Binding a HEAT Repeat Surface: A Minibinder and Its Mutants

The target is a HEAT repeat protein from Planctomycetota, possibly one domain of a longer chain. HEAT repeats are pairs of helices that stack side by side into an extended scaffold.

Target sequence: MTVDQLVKELLSDEPTRRLTAADDLSRRGPEALPATAALVQACSDPALRDLCVGALEELGPPPTDQLPQLAELAKVKQLDVAYWAATLLGRAGSAAAAYAGVLEDLAGDASTPEAVRNRAAWALRKVRSN

The binder is a minibinder of 75 residues.

Starting design: FDPISRAVYEEMRERAENAGVPLRPKIVFEAARYRTILQHGFDADDPELLARAERIAEIVMAERRAELRRRGLLQ

The predicted pose of the binder on its target:
């Protein structure tokens, strides 16, 4: 199954198909890079979270065309999604400089858990590196 | 072996066995690292998290070897 097909399975309505896709993506290492935004979104599901986190840790800078989607995911009111969206924006470095405002808002939002605010602050430093 | 790392290890070991594939110690560490950051407020770059990764990898490989010997599957 291709990574594009696994992204569709990860977002399906059937729990077993989602879990199988997350597990497969977690075993692909850097090849799962096209699934970046889908993996971040799937972190909202407790059943998928550990596998998605494992997959995301093995990825490098996100695809540039996914940066707008990652910026929208950083605004989602779910701590795991916001945390990992901020992480991937930070991995993009100066390529994500246009989204510093999103990270600034997240880092300063008192309604957001401390771990997410700290990660957003970290990401803000990465996108402003220079 | 802390409770968060133990829980992640046991969940991922079961999935690996059911799928018939080797357990990957790095994935166990990465999931446990994240849960630890959230629950205990560690910095993502904290040296304690790196030390936990090394301990987790050692435990996972030792327990996998011991399990294979109990089942007679290790040469």
């Amino acid at each position: 199954m291709t990574v594009d097909q696994l992204v569709k399975e990860l977002l399906s309505d059937e729990p077993t198909r989602r879990l199988t896709a997350a597990d497969d993506l977690s075993r692909r290492g850097p090849e799962a890079l096209p699934a970046t935004a889908a993996l971040v979104q799937a972190c909202s599901d407790p059943a998928l979270r550990d596998l998605c986190v494992g997959a995301l840790e093995e990825l490098g800078p996100p695809p540039t065309d996914q940066l707008p989607q990652l910026a929208e995911l950083a605004k989602v009111k779910q701590l795991d999604v916001a945390y990992w969206a901020a992480t991937l924006l930070g991995r993009a470095g100066s390529a994500a400089a246009a989204y510093a405002g999103v990270l600034e808002d997240l880092a300063g939002d008192a309604s957001t858990p401390e771990a997410v605010r700290n990660r957003a602050a970290w990401a803000l430093r990465k996108v402003r590196s220079n | 072996f802390d409770p968060i790392s133990r829980a992640v290890y046991e969940e991922m070991r079961e999935r690996a066995e059911n799928a018939g594939v080797p357990l990957r110690p790095k994935i166990v560490f990465e999931a446990a690292r994240y849960r630890t950051i959230l629950q205990h407020g560690f910095d993502a770059d904290d040296p304690e998290l790196l030390a936990r990764a090394e301990r987790i990898a050692e435990i996972v490989m030792a327990e996998r070897r011991a399990e294979l010997r109990r089942r007679g599957l290790l040469q």

Nothing here was measured in a laboratory: every structure, and every effect of a mutation, is the output of a structure prediction model.

In the starting model, the binder's second helix lies along the target's helices and supplies most of the contacts. Near its middle, Y34 packs among the target's R49, V53, D80, Y83 and W84 and hydrogen-bonds to D80. Around it, R33 and R35 form salt bridges with the target's E57 and D50, A31 rests on D50, I27 on G54, and L38 on L79. E30 packs on the target's E57 but sits close to E58, which is also acidic. The loop before this helix contributes V21, which packs on R27, and R24, which bridges to E58 and hydrogen-bonds to the backbone of S26. On the first helix, E11 lies near the target's D50. This design is the first baseline.

The first mutant carries A31R, on the second helix. Predicted affinity is lower, so the baseline stays. A31 is a small residue packed on the target's D50. Arginine has the opposite charge to D50, yet the model finds no placement it trusts. The likely problem is size, with a long side chain where a methyl group fitted.

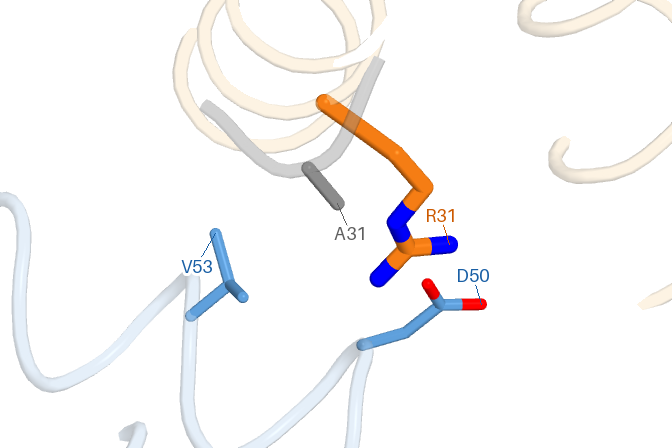
Close-up of A31R, with the old side chain in gray, the new one in orange and the target's D50 and V53 in blue. Each close-up shows one of several predicted models, with close polar atoms joined by dashes; the description keeps to bonds found in a majority of the models.

The next mutant combines R15Y on the first helix with Y34E on the second. Predicted affinity falls far below the baseline, which is kept. R15 only grazes the target's L19, A47 and L51, whereas Y34 is deeply engaged. Glutamate loses the aromatic ring and brings a negative charge towards D80, a plausible source of trouble, though the pair does not separate the two mutations.

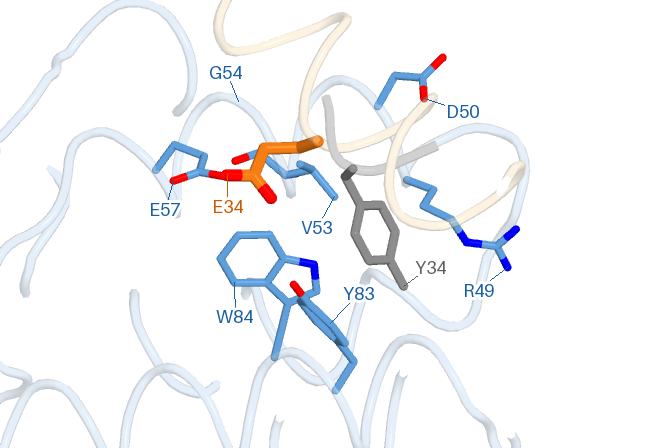
Close-up of Y34E, laid onto the earlier design's pose, with the target's R49, D50, V53, G54, E57, Y83 and W84.

E11Y and Y34L come together in another mutant. The modelled interaction is far weaker, and the baseline is unchanged. E11Y removes an acidic group from beside the target's D50, which might have been expected to help. Y34L keeps a greasy side chain but gives up the ring and the hydrogen bond to D80. That loss may outweigh any relief at position 11, but this mutant alone cannot show it.

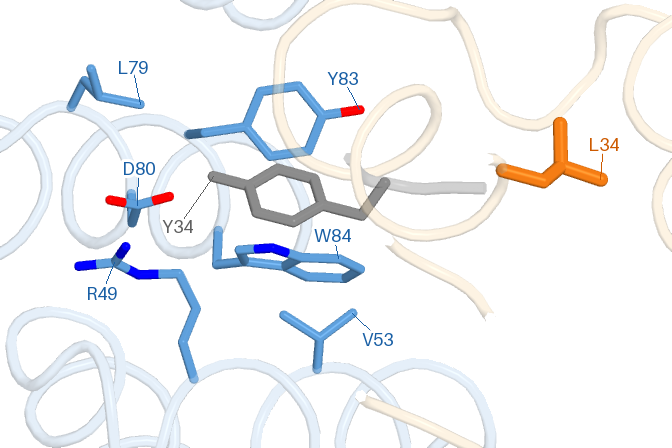
Close-up of Y34L, laid onto the earlier design's pose, with the target's R49, V53, L79, D80, Y83 and W84.

Two arginines change in the mutant with R24G and R33E. Predicted affinity is far lower, and the baseline stands. G24 has no side chain to reach the target's S26, R27 or E58, and E33 puts a negative charge where R33 had bridged to E57. Losing positive charge beside an acidic patch probably hurts, but the share of each mutation is unknown.

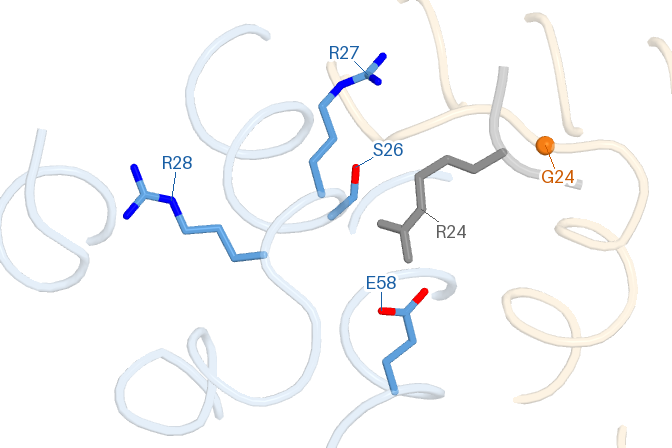
Close-up of R24G, laid onto the earlier design's pose, with the target's S26, R27, R28 and E58.

V21I in the loop is paired with R33Y on the second helix. Predicted affinity is about the same, and the baseline is retained. I21 packs on the target's L19 instead of R27, while Y33 merely brushes E57 and its salt bridge is gone. R24 switches its bridge from E58 to D23, and K26 now pairs with E58. These rearranged charge pairs may compensate for the one lost at position 33.

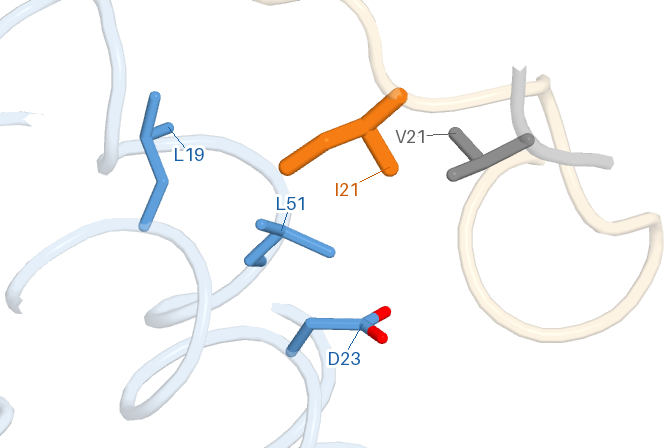
Close-up of V21I, with the old binder laid onto the new pose and the target's L19, D23 and L51.

E30R is tested by itself. It leaves the modelled interaction essentially as strong as before, so the baseline does not change. E30 had packed on the target's E57 with E58 uncomfortably near. R30 packs on G54, E57 and E58, bridges to E58 and hydrogen-bonds to the backbone of G54. However, R24 loses its own bridge to E58, so the gain may be largely an exchange of one arginine for another.

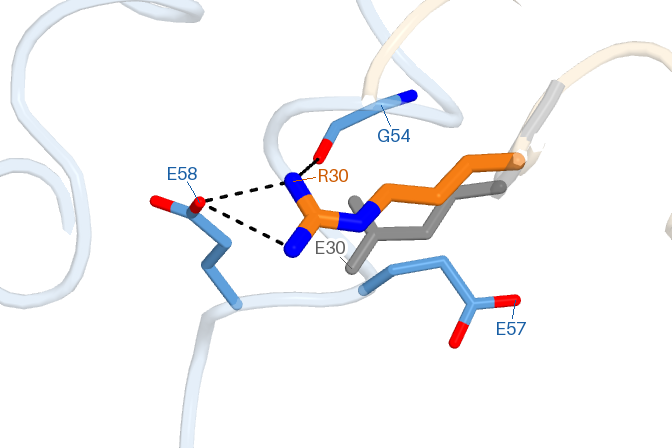
Close-up of E30R, with the target's G54, E57 and E58.

The following mutant carries V21E and A31F. Its predicted affinity is far lower, and the baseline remains. E21 offers a charge opposite to that of the target's R27, but gives up a hydrophobic side chain. F31 is much bulkier than the alanine that sat on D50. Crowding at position 31 would fit the result for A31R too, although V21E may also contribute.

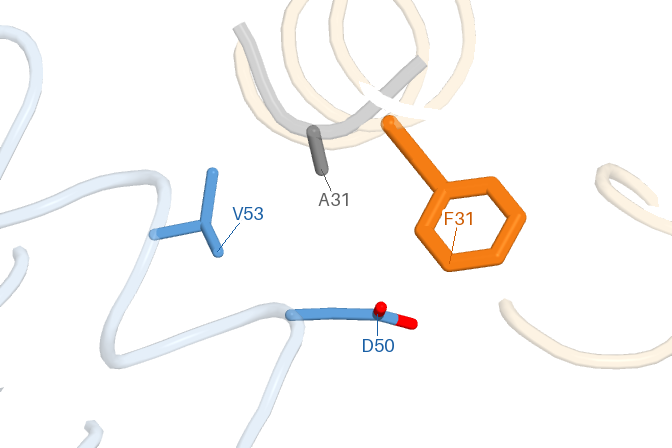
Close-up of A31F, with the target's D50 and V53.

R15F is combined with E30D. The modelled interaction becomes far weaker, leaving the baseline in place. F15 replaces a positive charge that only skims the target with a large aromatic ring. D30 is shorter than glutamate but still acidic, so it does nothing to remove the negative charge near the target's E58. Which mutation does the damage is not resolved.

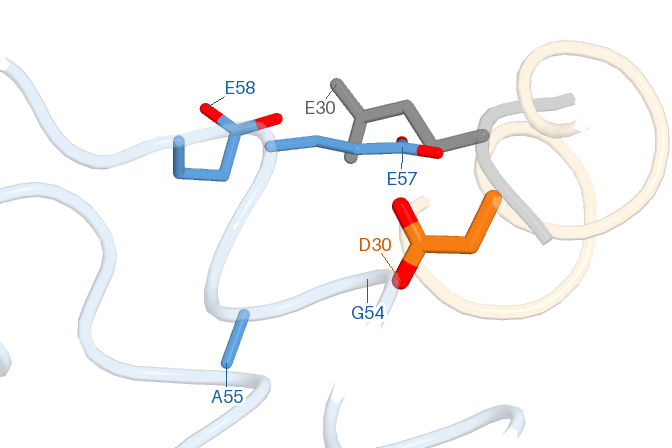
Close-up of E30D, with the target's G54, A55, E57 and E58.

Y34L now appears alone. Predicted affinity is again far lower, and the baseline holds. Leucine is hydrophobic, but it has neither the ring that packs against the target's Y83 and W84 nor the hydroxyl that hydrogen-bonds to D80. Greasiness alone therefore seems insufficient here. The same mutation was present alongside E11Y, so it is enough to account for that mutant's large loss, while the effect of E11Y stays unknown.

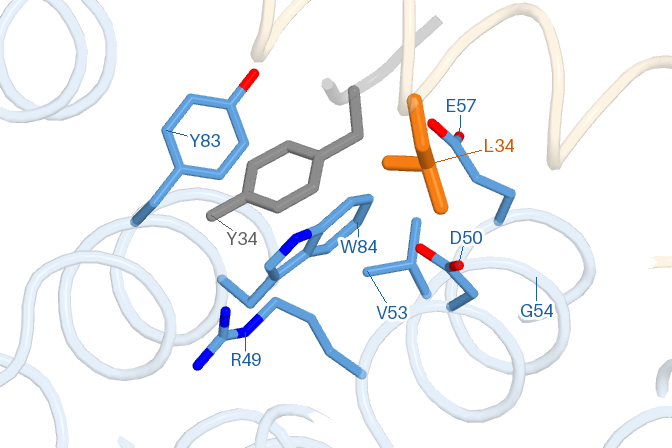
Close-up of Y34L as a single mutation, laid onto the earlier design's pose, with the target's R49, D50, V53, G54, E57, Y83 and W84.

E30L and Q39K, both on the second helix, make up the next mutant. Predicted affinity is far higher, and this mutant becomes the new baseline. L30 packs on the target's G54 and E57 without placing a negative charge near E58. K39, like Q39, has no steady contact. The whole pose shifts: V21 moves from R27 to L19, L23 reaches L51, and E11 is no longer close to D50. There are costs, since R24 loses its bridge to E58 and R15 comes near R49, another positive charge. Removing the acidic clash at position 30 probably helps, but Q39K was not tested separately.

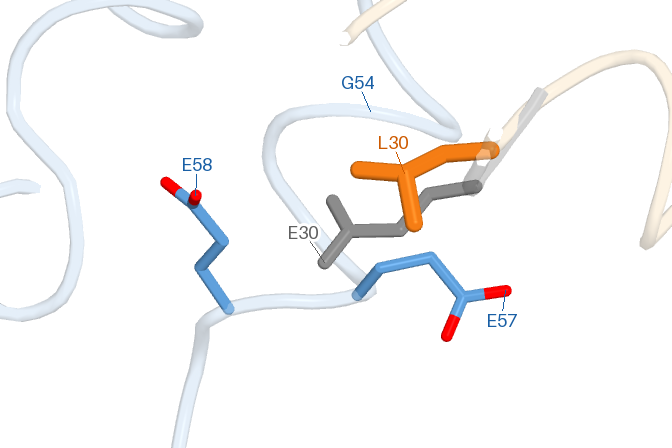
Close-up of E30L, with the target's G54, E57 and E58.

On this new baseline, K26S is joined by A44V. Predicted affinity is lower, and the baseline is kept. K26 had packed on the target's E58 and formed a salt bridge with it; S26 of the binder has no steady contact. V44 touches Y83 and R119 as lightly as A44 did, and D45 gains a hydrogen bond to W122. The lost charge pair is the likelier cause, though the mutations were not separated.

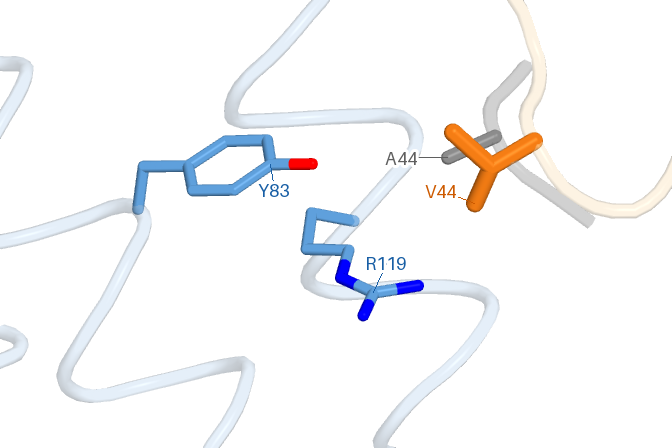
Close-up of A44V, with the target's Y83 and R119.

Y34A is next, as a single mutation. The modelled interaction weakens greatly, and the baseline stays. In the shifted pose, Y34 still packs on the target's V53, D80, Y83 and W84 and hydrogen-bonds to D80. Alanine can supply neither the ring nor the hydroxyl, which probably leaves a gap at the centre of the interface.

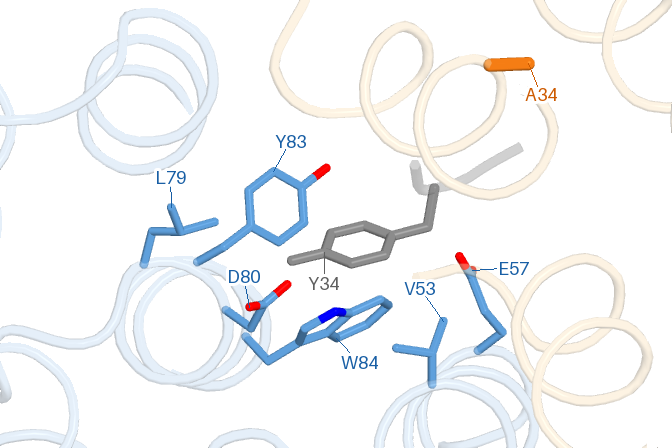
Close-up of Y34A, laid onto the earlier design's pose, with the target's V53, E57, L79, D80, Y83 and W84.

Y34F makes a finer test at the same position. Predicted affinity is lower, though the drop is smaller than with alanine, and the baseline is retained. F34 keeps the packing on V53, D80, Y83 and W84 but loses the hydrogen bond to D80. Contacts of I27 with G54 and of D45 with W122 and R125 also disappear, while R24 gains a bridge to D23. The hydroxyl thus seems to add something beyond the ring.

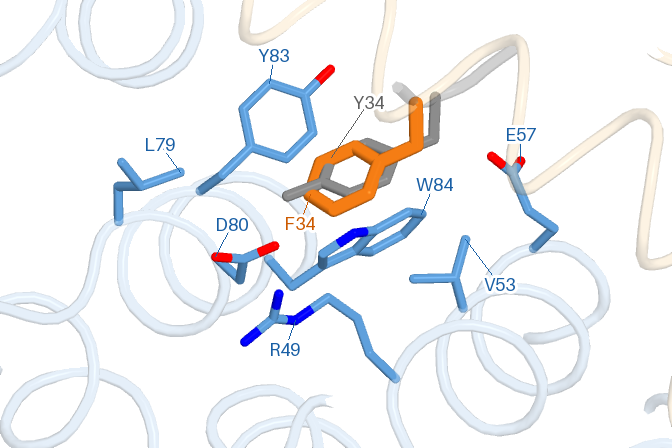
Close-up of Y34F, with the target's R49, V53, E57, L79, D80, Y83 and W84.

G41A and D43Y alter the loop after the second helix. Predicted affinity is far lower, and the baseline does not move. G41 lightly touches the target's E114, A115 and N118, and D43 lightly touches N118. Both replacements are larger, so crowding is possible, but such slight contacts do not really explain so large a loss.

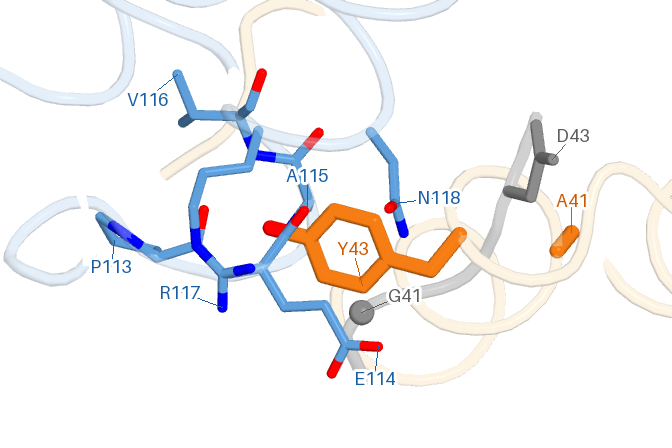
Close-up of G41A and D43Y, laid onto the earlier design's pose, with the target's P113, E114, A115, V116, R117 and N118.

R35Q on the second helix is paired with E58R on the third. Predicted affinity is higher, and the mutant becomes the baseline. Q35 gives up the salt bridge with the target's D50, but the binder's R15 now makes one there instead. I37 loses its packing on Y83, and the binder's position 58 has no steady contact before or after. The replacement bridge may explain why losing R35 is tolerated; the contacts do not explain the gain.

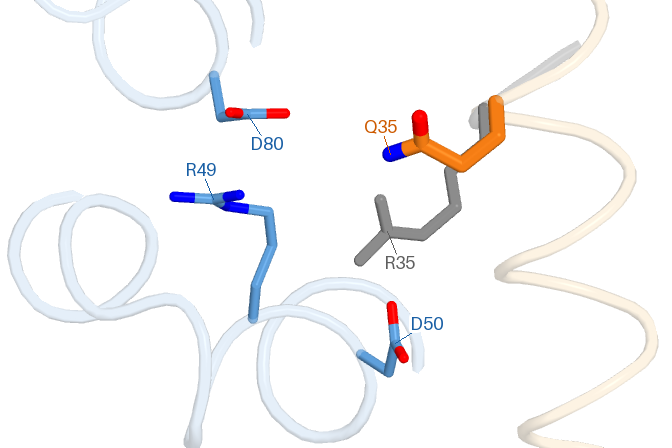
Close-up of R35Q, with the target's R49, D50 and D80.

L50D changes the binder's third helix. The modelled interaction gets stronger, and this mutant is carried forward as the baseline. Neither side chain has a steady contact with the target, and the bridge from D45 to R125 is lost. The contacts therefore offer no explanation for the improvement.

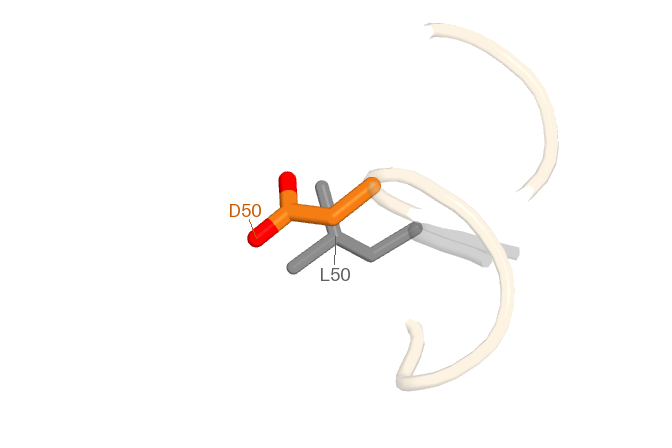
Close-up of L50D, with the old binder laid onto the new pose and no target residue near enough to be drawn.

Y34A is tried again on this improved background. Predicted affinity is far lower once more, and the baseline survives. Y34 had kept its packing on V53, D80, Y83 and W84 and its hydrogen bond to D80. The changes made elsewhere evidently do not make up for losing this side chain.

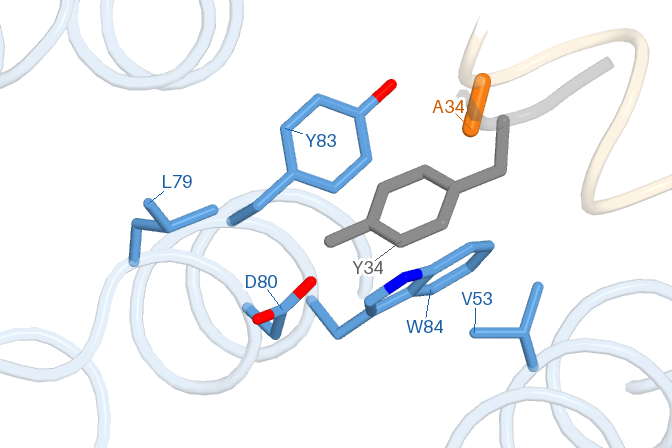
Close-up of Y34A on the later baseline, laid onto the earlier design's pose, with the target's V53, L79, D80, Y83 and W84.

The best design overall is therefore the mutant that added L50D. It carries E30L, R35Q, Q39K, L50D and E58R, and its predicted affinity is far higher than that of the starting design.

Final design: FDPISRAVYEEMRERAENAGVPLRPKIVFLAARYQTILKHGFDADDPELDARAERIARIVMAERRAELRRRGLLQ

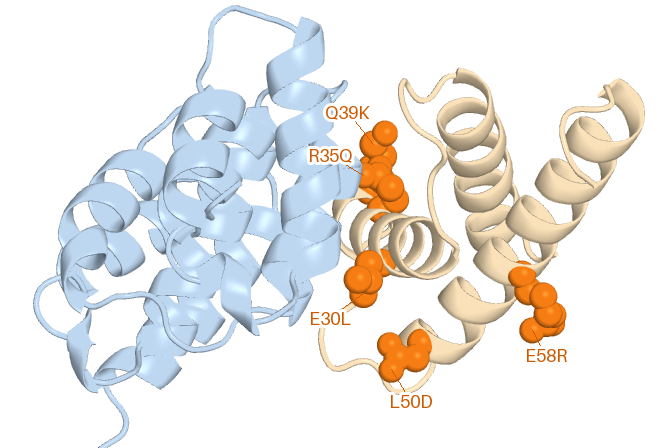
The whole final complex, with the target in pale blue, the binder in pale orange and the side chains that differ from the start as orange spheres.

What this target wants, according to the predictions, is first of all a tyrosine at position 34, set among V53, D80, Y83 and W84. Phenylalanine keeps part of the benefit, while leucine and alanine lose far more. Position 30 favors leucine, with its lack of charge near E57 and E58; arginine is merely neutral there, and the evidence for leucine comes with Q39K attached. Position 31 favors a small residue against D50, since arginine lowers predicted affinity and phenylalanine does badly in company with V21E.

Around this core, the target's acidic residues favor basic partners: K26 for E58, R33 for E57 and R15 for D50. The need is not absolute, because R33Y is tolerated alongside V21I. R24 also appears useful through S26, but it was changed only together with R33. Hydrophobic residues suit positions 21 and 23, near L19 and L51, as well as 27 and 38, though 23, 27 and 38 were never varied.

The predictions advise against bulk at position 31, against losing the ring at 34, and, more tentatively, against aromatic residues at 15 and larger ones at 41 and 43. Positions away from the contacts still matter: L50D helps without touching the target, so a contact map alone is not a complete guide.